Q: What is the target, and where does the binder sit on it?

A: It is an archaeal protein adenylyltransferase. An 87-residue minibinder covers a largely hydrophobic helical surface and a neighboring strand, with acidic residues around the edge. All structures here are modeled, so every effect on binding is a prediction rather than a measurement.

Q: Here are the starting sequences.

Target: MIKRDIVLGRLDELLPELKKNYKVKEIGLFGSVARNEYKTGSDIDFLVEFEKGADLFDLAALGIFLEDEFESKVDIISKRAVRDELKSRIFSEVVYAHA

Binder: SNFYKKPFSRLVKKIMESKGEEFDEEDEENLIEMAKKALEWFLKIKKKYKDDENIKILEESIKEIAKEDTPEGKIAKYVYKNLKKLR

The first mutation is F8A, where binder Phe8 in helix 1 rests against target Phe57. Is the prediction a better binder, a worse one, or equivalent?

A: A worse binder, so the start remains the parent sequence, the best so far. The variant cannot be placed reliably, but alanine presumably leaves a gap where the ring fits.

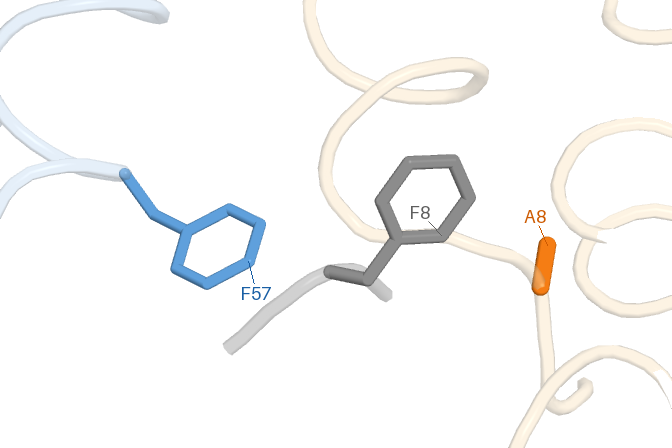
F8A overlaid on the earlier pose near target Phe57, with the old side chain gray, the new one orange and target residues blue. Each close-up shows one of several predicted models, with close polar atoms joined by dashes; the text follows the consensus of the predictions, so the two can differ.

Q: In binder helix 2, Lys37 forms a salt bridge with target Asp68, and Glu40 lies near the like-charged target Glu67. True or false: K37R/E40D is predicted to bind less tightly than the parent sequence.

A: False; it is predicted to bind more tightly, and both mutations are kept. Arg37 pairs with both target acids, lies against target Ile64 and hydrogen-bonds to its backbone. Asp40 remains near Glu67. Arginine's wider reach may help, but neither mutation is tested alone.

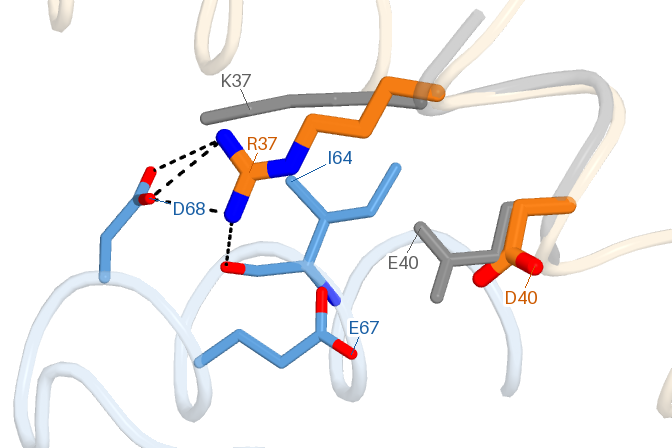
K37R/E40D beside target Ile64, Glu67 and Asp68.

Q: The binder's loop residue Tyr49 touches target Leu56 and Ala81. Does Y49F bring stronger predicted binding?

A: No, modeled binding weakens, and tyrosine stays. Only a hydroxyl is removed, which suggests it matters, but with no dependable pose the contacts cannot say why.

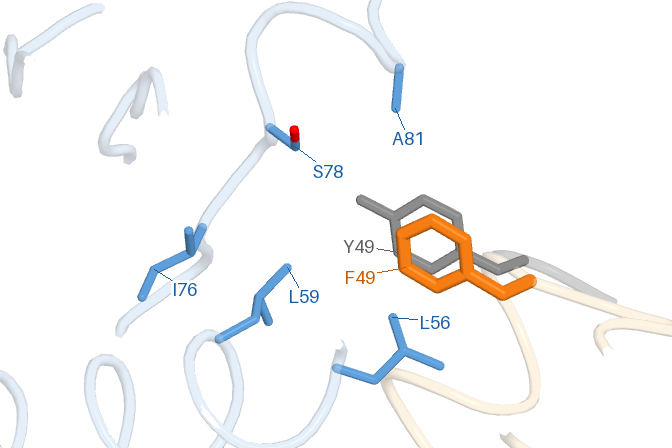
Y49F among target Leu56, Leu59, Ile76, Ser78 and Ala81.

Q: Binder Ala38 in helix 2 just grazes target Ile64. Evaluate A38L: predicted better, worse or equivalent?

A: Far better in the prediction, and it joins the parent sequence. Leu38 still only brushes Ile64, so direct contact does not explain the gain. Elsewhere, binder Leu11 picks up target Phe57, binder Trp41 trades target Ala60 for Asp75, and binder Lys44 loses its salt bridge to target Glu67. The larger side chain may adjust how the binder's helices settle.

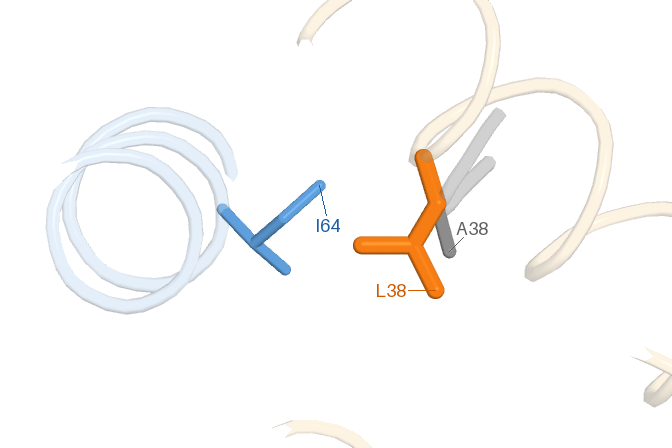
A38L next to target Ile64.

Q: Binder Lys19 in helix 1 pairs with target Asp68. True or false: K19N lowers predicted affinity.

A: True, it is expected to bind less tightly, so lysine stays. Asn19 makes no lasting target contact, probably because it is short and lacks the charge for a salt bridge.

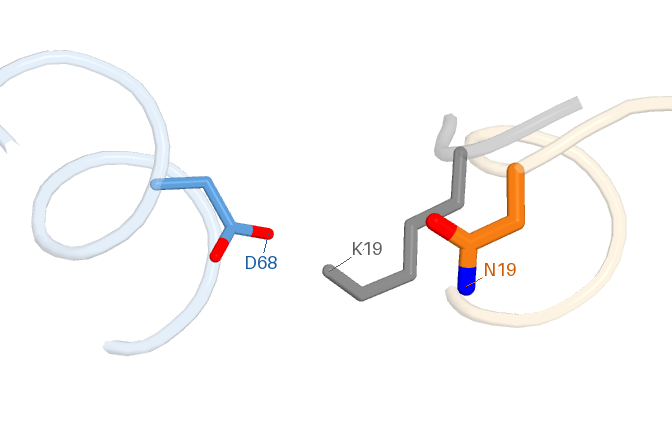
K19N near target Asp68.

Q: In binder helix 2, Trp41 spans target Leu59, Gly63, Ile64 and strand residues Val74 to Ile76, and hydrogen-bonds to Glu67. Binder Phe42 meets target Phe57 and Ala60. Does W41T/F42V strengthen modeled binding?

A: No, predicted binding weakens greatly, and the pair is dropped. No trustworthy pose emerges. Two small side chains probably cannot fill the space of two aromatics, though this round cannot divide the blame.

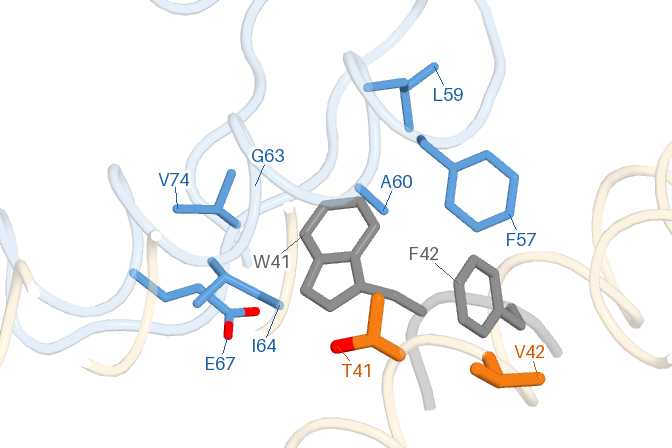
W41T/F42V facing target Phe57, Leu59, Ala60, Gly63, Ile64, Glu67 and Val74.

Q: Binder Lys48 in helix 2 makes a salt bridge to target Asp75 and a hydrogen bond to the Ile76 backbone. Is K48L predicted to be better, worse or equivalent?

A: About equivalent, and the parent sequence stands. Leu48 has no steady target contact. The lysine's bonds may be worth little more than the interactions with water they replace.

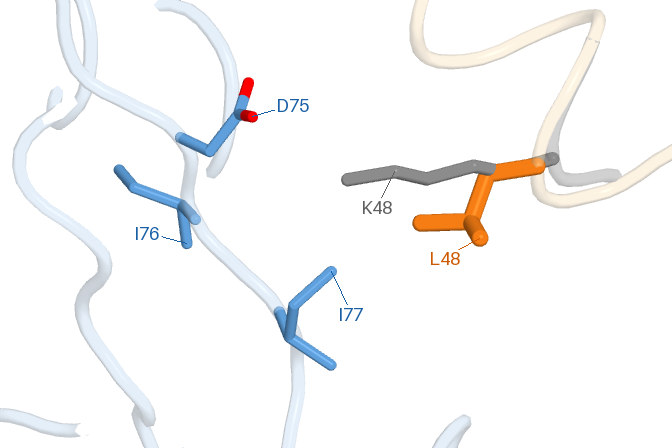
K48L beside target Asp75, Ile76 and Ile77.

Q: Binder Lys14 in helix 1 touches target Tyr22 and hydrogen-bonds to the Asn21 backbone, while binder Arg37 engages target Ile64, Glu67 and Asp68. True or false: K14V/R37Q binds less tightly in the model.

A: True, much less tightly, and it is set aside. Val14 keeps Tyr22 but loses the hydrogen bond. Gln37 touches Ile64 and hydrogen-bonds to Asp68, without salt bridges. Binder helix 3 also loses contacts with target Leu56 and Phe57. Either mutation could contribute.

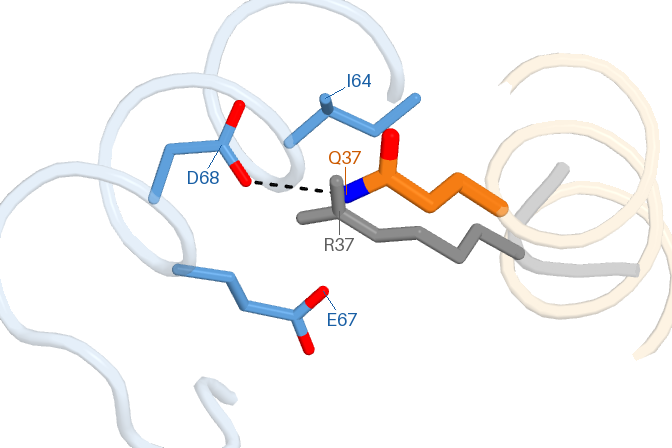
R37Q with target Ile64, Glu67 and Asp68.

Q: Binder Ile45 in helix 2 sits on target Leu56 and Leu59, and binder Leu58 in helix 3 on target Leu56 and Phe57. Does I45W/L58F improve predicted binding?

A: No, it falls sharply in the model, and neither is kept. Trp45 touches the same leucines, Phe58 retains only Phe57, and binder Phe42 loses target Ala60. The combined bulk may disturb an already close fit.

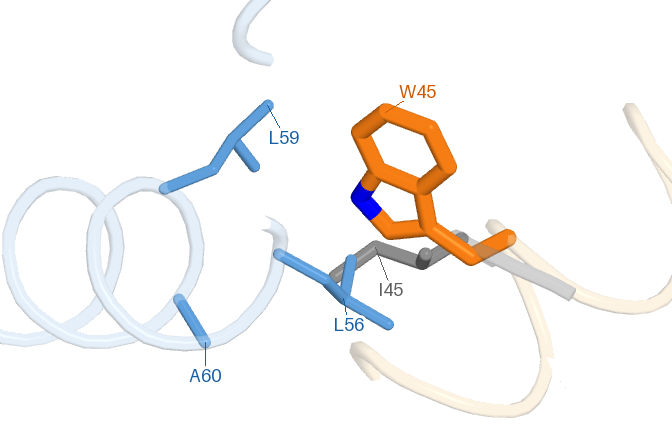
I45W against target Leu56, Leu59 and Ala60.

Q: Return to binder Lys14, on target Asn21 and Tyr22, and binder Arg37, on target Ile64, Glu67 and Asp68. Evaluate K14Q/R37Q: better, worse or equivalent?

A: Roughly equivalent in predicted binding, so the parent sequence is unchanged. Gln14 keeps the Asn21 backbone bond but leaves Tyr22, and Gln37 again contacts Ile64 and Asp68. This variant differs from K14V/R37Q only at position 14, implicating valine in that loss, perhaps through the missing hydrogen bond or its poor fit in helices. Arg37's salt bridges appear dispensable in this combination.

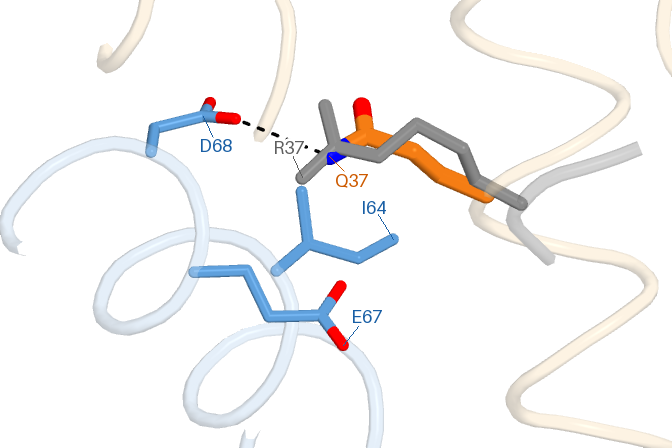
R37Q alongside target Ile64, Glu67 and Asp68.

Q: In binder helix 1, Leu11 contacts target Phe57, Ala60 and Ala61, while Ser18 skims target Tyr22 and Phe65. True or false: L11A/S18D weakens predicted binding.

A: True, and the pair is discarded. Ala11 reaches only Phe57. Asp18 hydrogen-bonds to Tyr22 and touches Phe65, but sits near target Glu17. Lost packing, charge repulsion or both could be responsible.

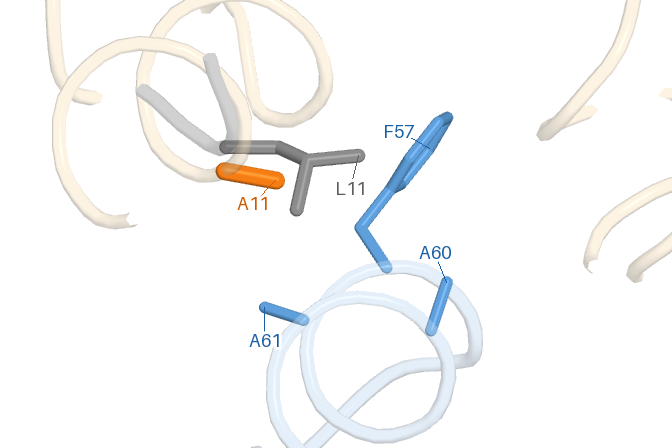
L11A facing target Phe57, Ala60 and Ala61.

Q: Binder Arg10 in helix 1 forms salt bridges with target Asp55 and Asp58, close to target Lys23. Does R10A give stronger binding?

A: No; predicted binding about matches the parent sequence, which is retained. Ala10 has no persistent target contact. Relief from Lys23's positive charge may offset the lost bridges.

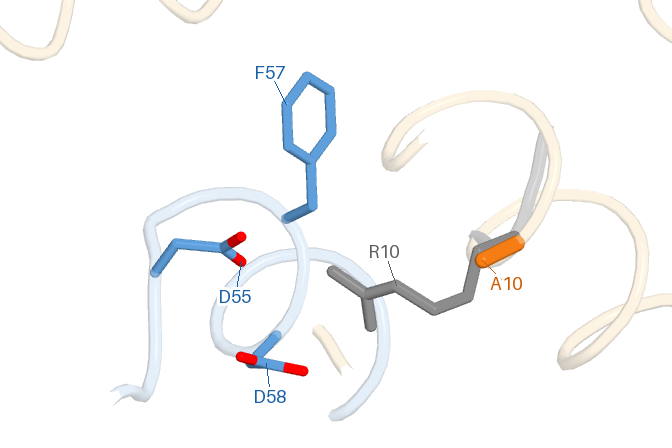
R10A near target Asp55, Phe57 and Asp58.

Q: Binder Trp41 lies across the target's helix and strand, and binder Ile45 touches target Leu56 and Leu59. Is W41Y/I45Y better, worse or equivalent?

A: Far worse by prediction, so neither carries forward. Tyr41 hydrogen-bonds to target Glu67 and the Gly63 and Val74 backbones, but gives up packing against Leu59 and the strand. Tyr45 keeps both leucines. New hydrogen bonds may not repay the lost nonpolar coverage, or position 45 may be crowded.

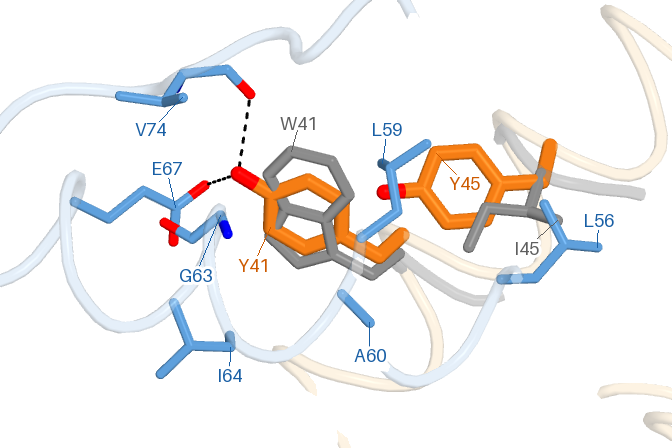
W41Y/I45Y with target Leu56, Leu59, Ala60, Gly63, Ile64, Glu67 and Val74.

Q: R10N replaces the binder arginine that pairs with target Asp55 and Asp58. True or false: it binds less tightly than the parent sequence.

A: False; computed binding is roughly equal, and Arg10 stays. Asn10 holds no steady contact with the target. As with alanine, this suggests those salt bridges bring little net benefit.

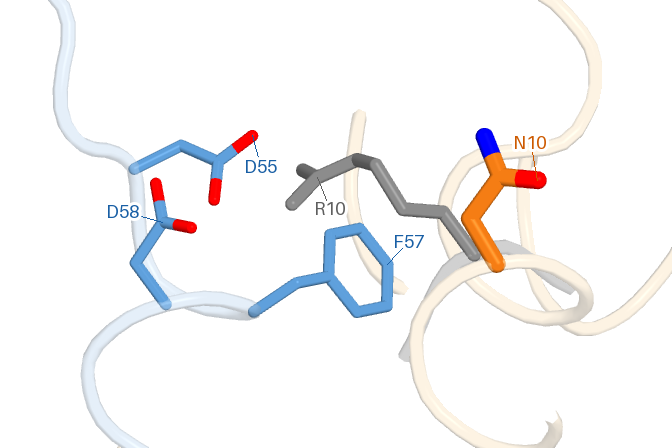
R10N near target Asp55, Phe57 and Asp58.

Q: Binder Leu11 covers target Phe57, Ala60 and Ala61, and binder Arg37 meets target Ile64, Glu67 and Asp68. Does L11V/R37N tighten binding?

A: No, predicted binding weakens, and both are dropped. Val11 loses Ala60, while Asn37 keeps only its packing against Ile64. Shorter reach at either position could explain it.

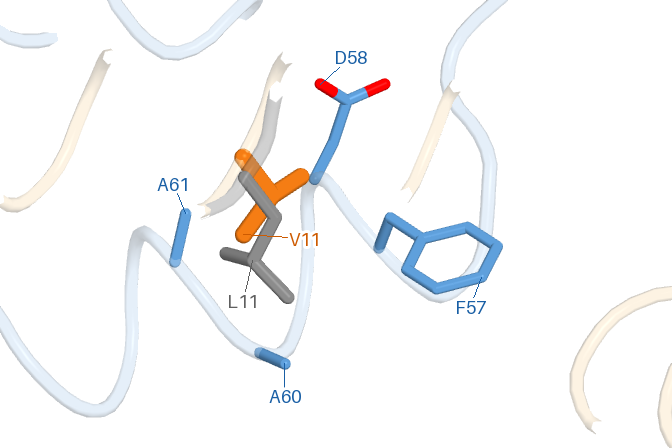
L11V beside target Phe57, Asp58, Ala60 and Ala61.

Q: Binder Phe8 leans on target Phe57. Evaluate F8Y: better, worse or equivalent?

A: Far worse in the model, so phenylalanine remains. Tyr8 still touches Phe57, so that contact does not explain the drop. Among other shifts, binder Lys19 loses target Asp68 and binder Leu58 loses target Leu56. The hydroxyl may be hard to accommodate in nonpolar surroundings.

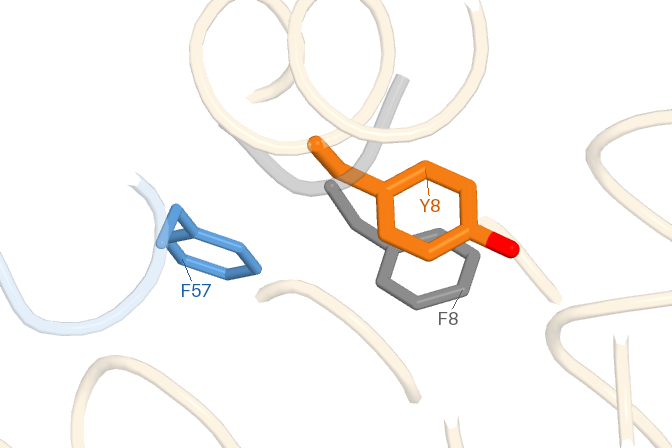
F8Y next to target Phe57.

Q: Binder Phe42 contacts target Phe57 and Ala60. True or false: F42V alone reduces predicted affinity.

A: True, and it is not adopted. Val42 has no stable target contact, and binder helix 3 rearranges its contacts around target Leu56 and Phe57, suggesting that the ring supports this patch. The predicted loss is milder than for W41T/F42V, so W41T probably adds its own cost.

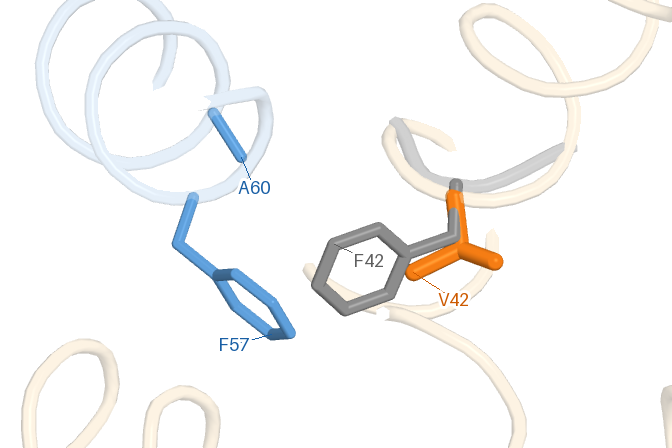
F42V facing target Phe57 and Ala60.

Q: Binder Lys19 pairs with target Asp68, and binder Ile45 rests on target Leu56 and Leu59. Does K19Y/I45R produce stronger binding?

A: No, binding is predicted to be far weaker, and the parent sequence stands. The pose is uncertain, but removing a salt bridge and putting a charge against leucines could both be costly.

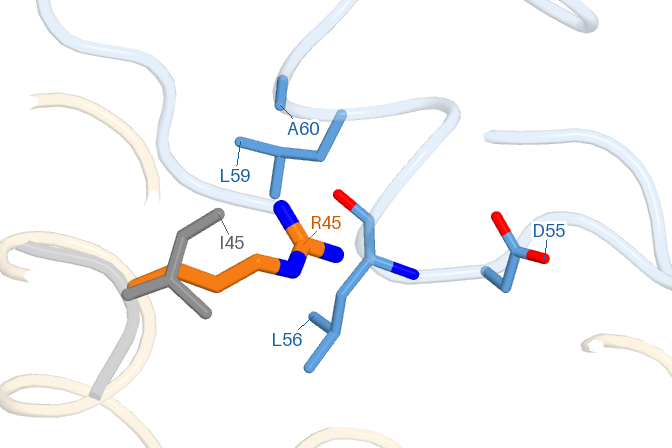
I45R overlaid on the earlier pose, with target Asp55, Leu56, Leu59 and Ala60.

Q: Which design is best overall?

A: The one carrying K37R/E40D/A38L. It is predicted to bind far better than the start, with a confidently modeled interface.

Final sequence: SNFYKKPFSRLVKKIMESKGEEFDEEDEENLIEMAKRLLDWFLKIKKKYKDDENIKILEESIKEIAKEDTPEGKIAKYVYKNLKKLR

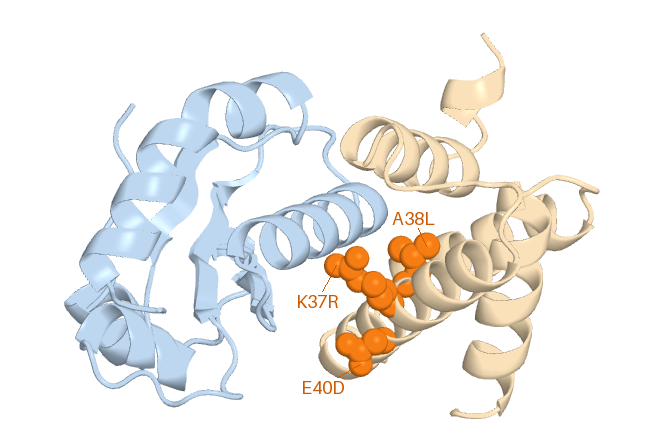
The final complex, with the target pale blue, the binder pale orange and the K37R/E40D/A38L side chains as orange spheres.

Q: What does this target want from a binder?

A: The predictions favor closely fitted nonpolar side chains. Binder Phe8, Leu11, Phe42 and Leu58 surround target Phe57, binder Ile45 covers target Leu56 and Leu59, and binder Trp41 spans the target's helix and strand. Binder Leu38 gives the clearest gain despite scant contact, and position 49 prefers tyrosine to phenylalanine.

At the rim, they favor binder Lys19 near target Asp68, the binder's Arg37/Asp40 combination, and a long polar side chain at binder position 14 that reaches the target's Asn21 backbone. The salt bridges from binder positions 10 and 48 appear optional.

They argue against shrinking the binder's central hydrophobic residues or adding a hydroxyl at position 8. Aromatic or charged residues at binder position 45 also look risky, although each appears only alongside another mutation.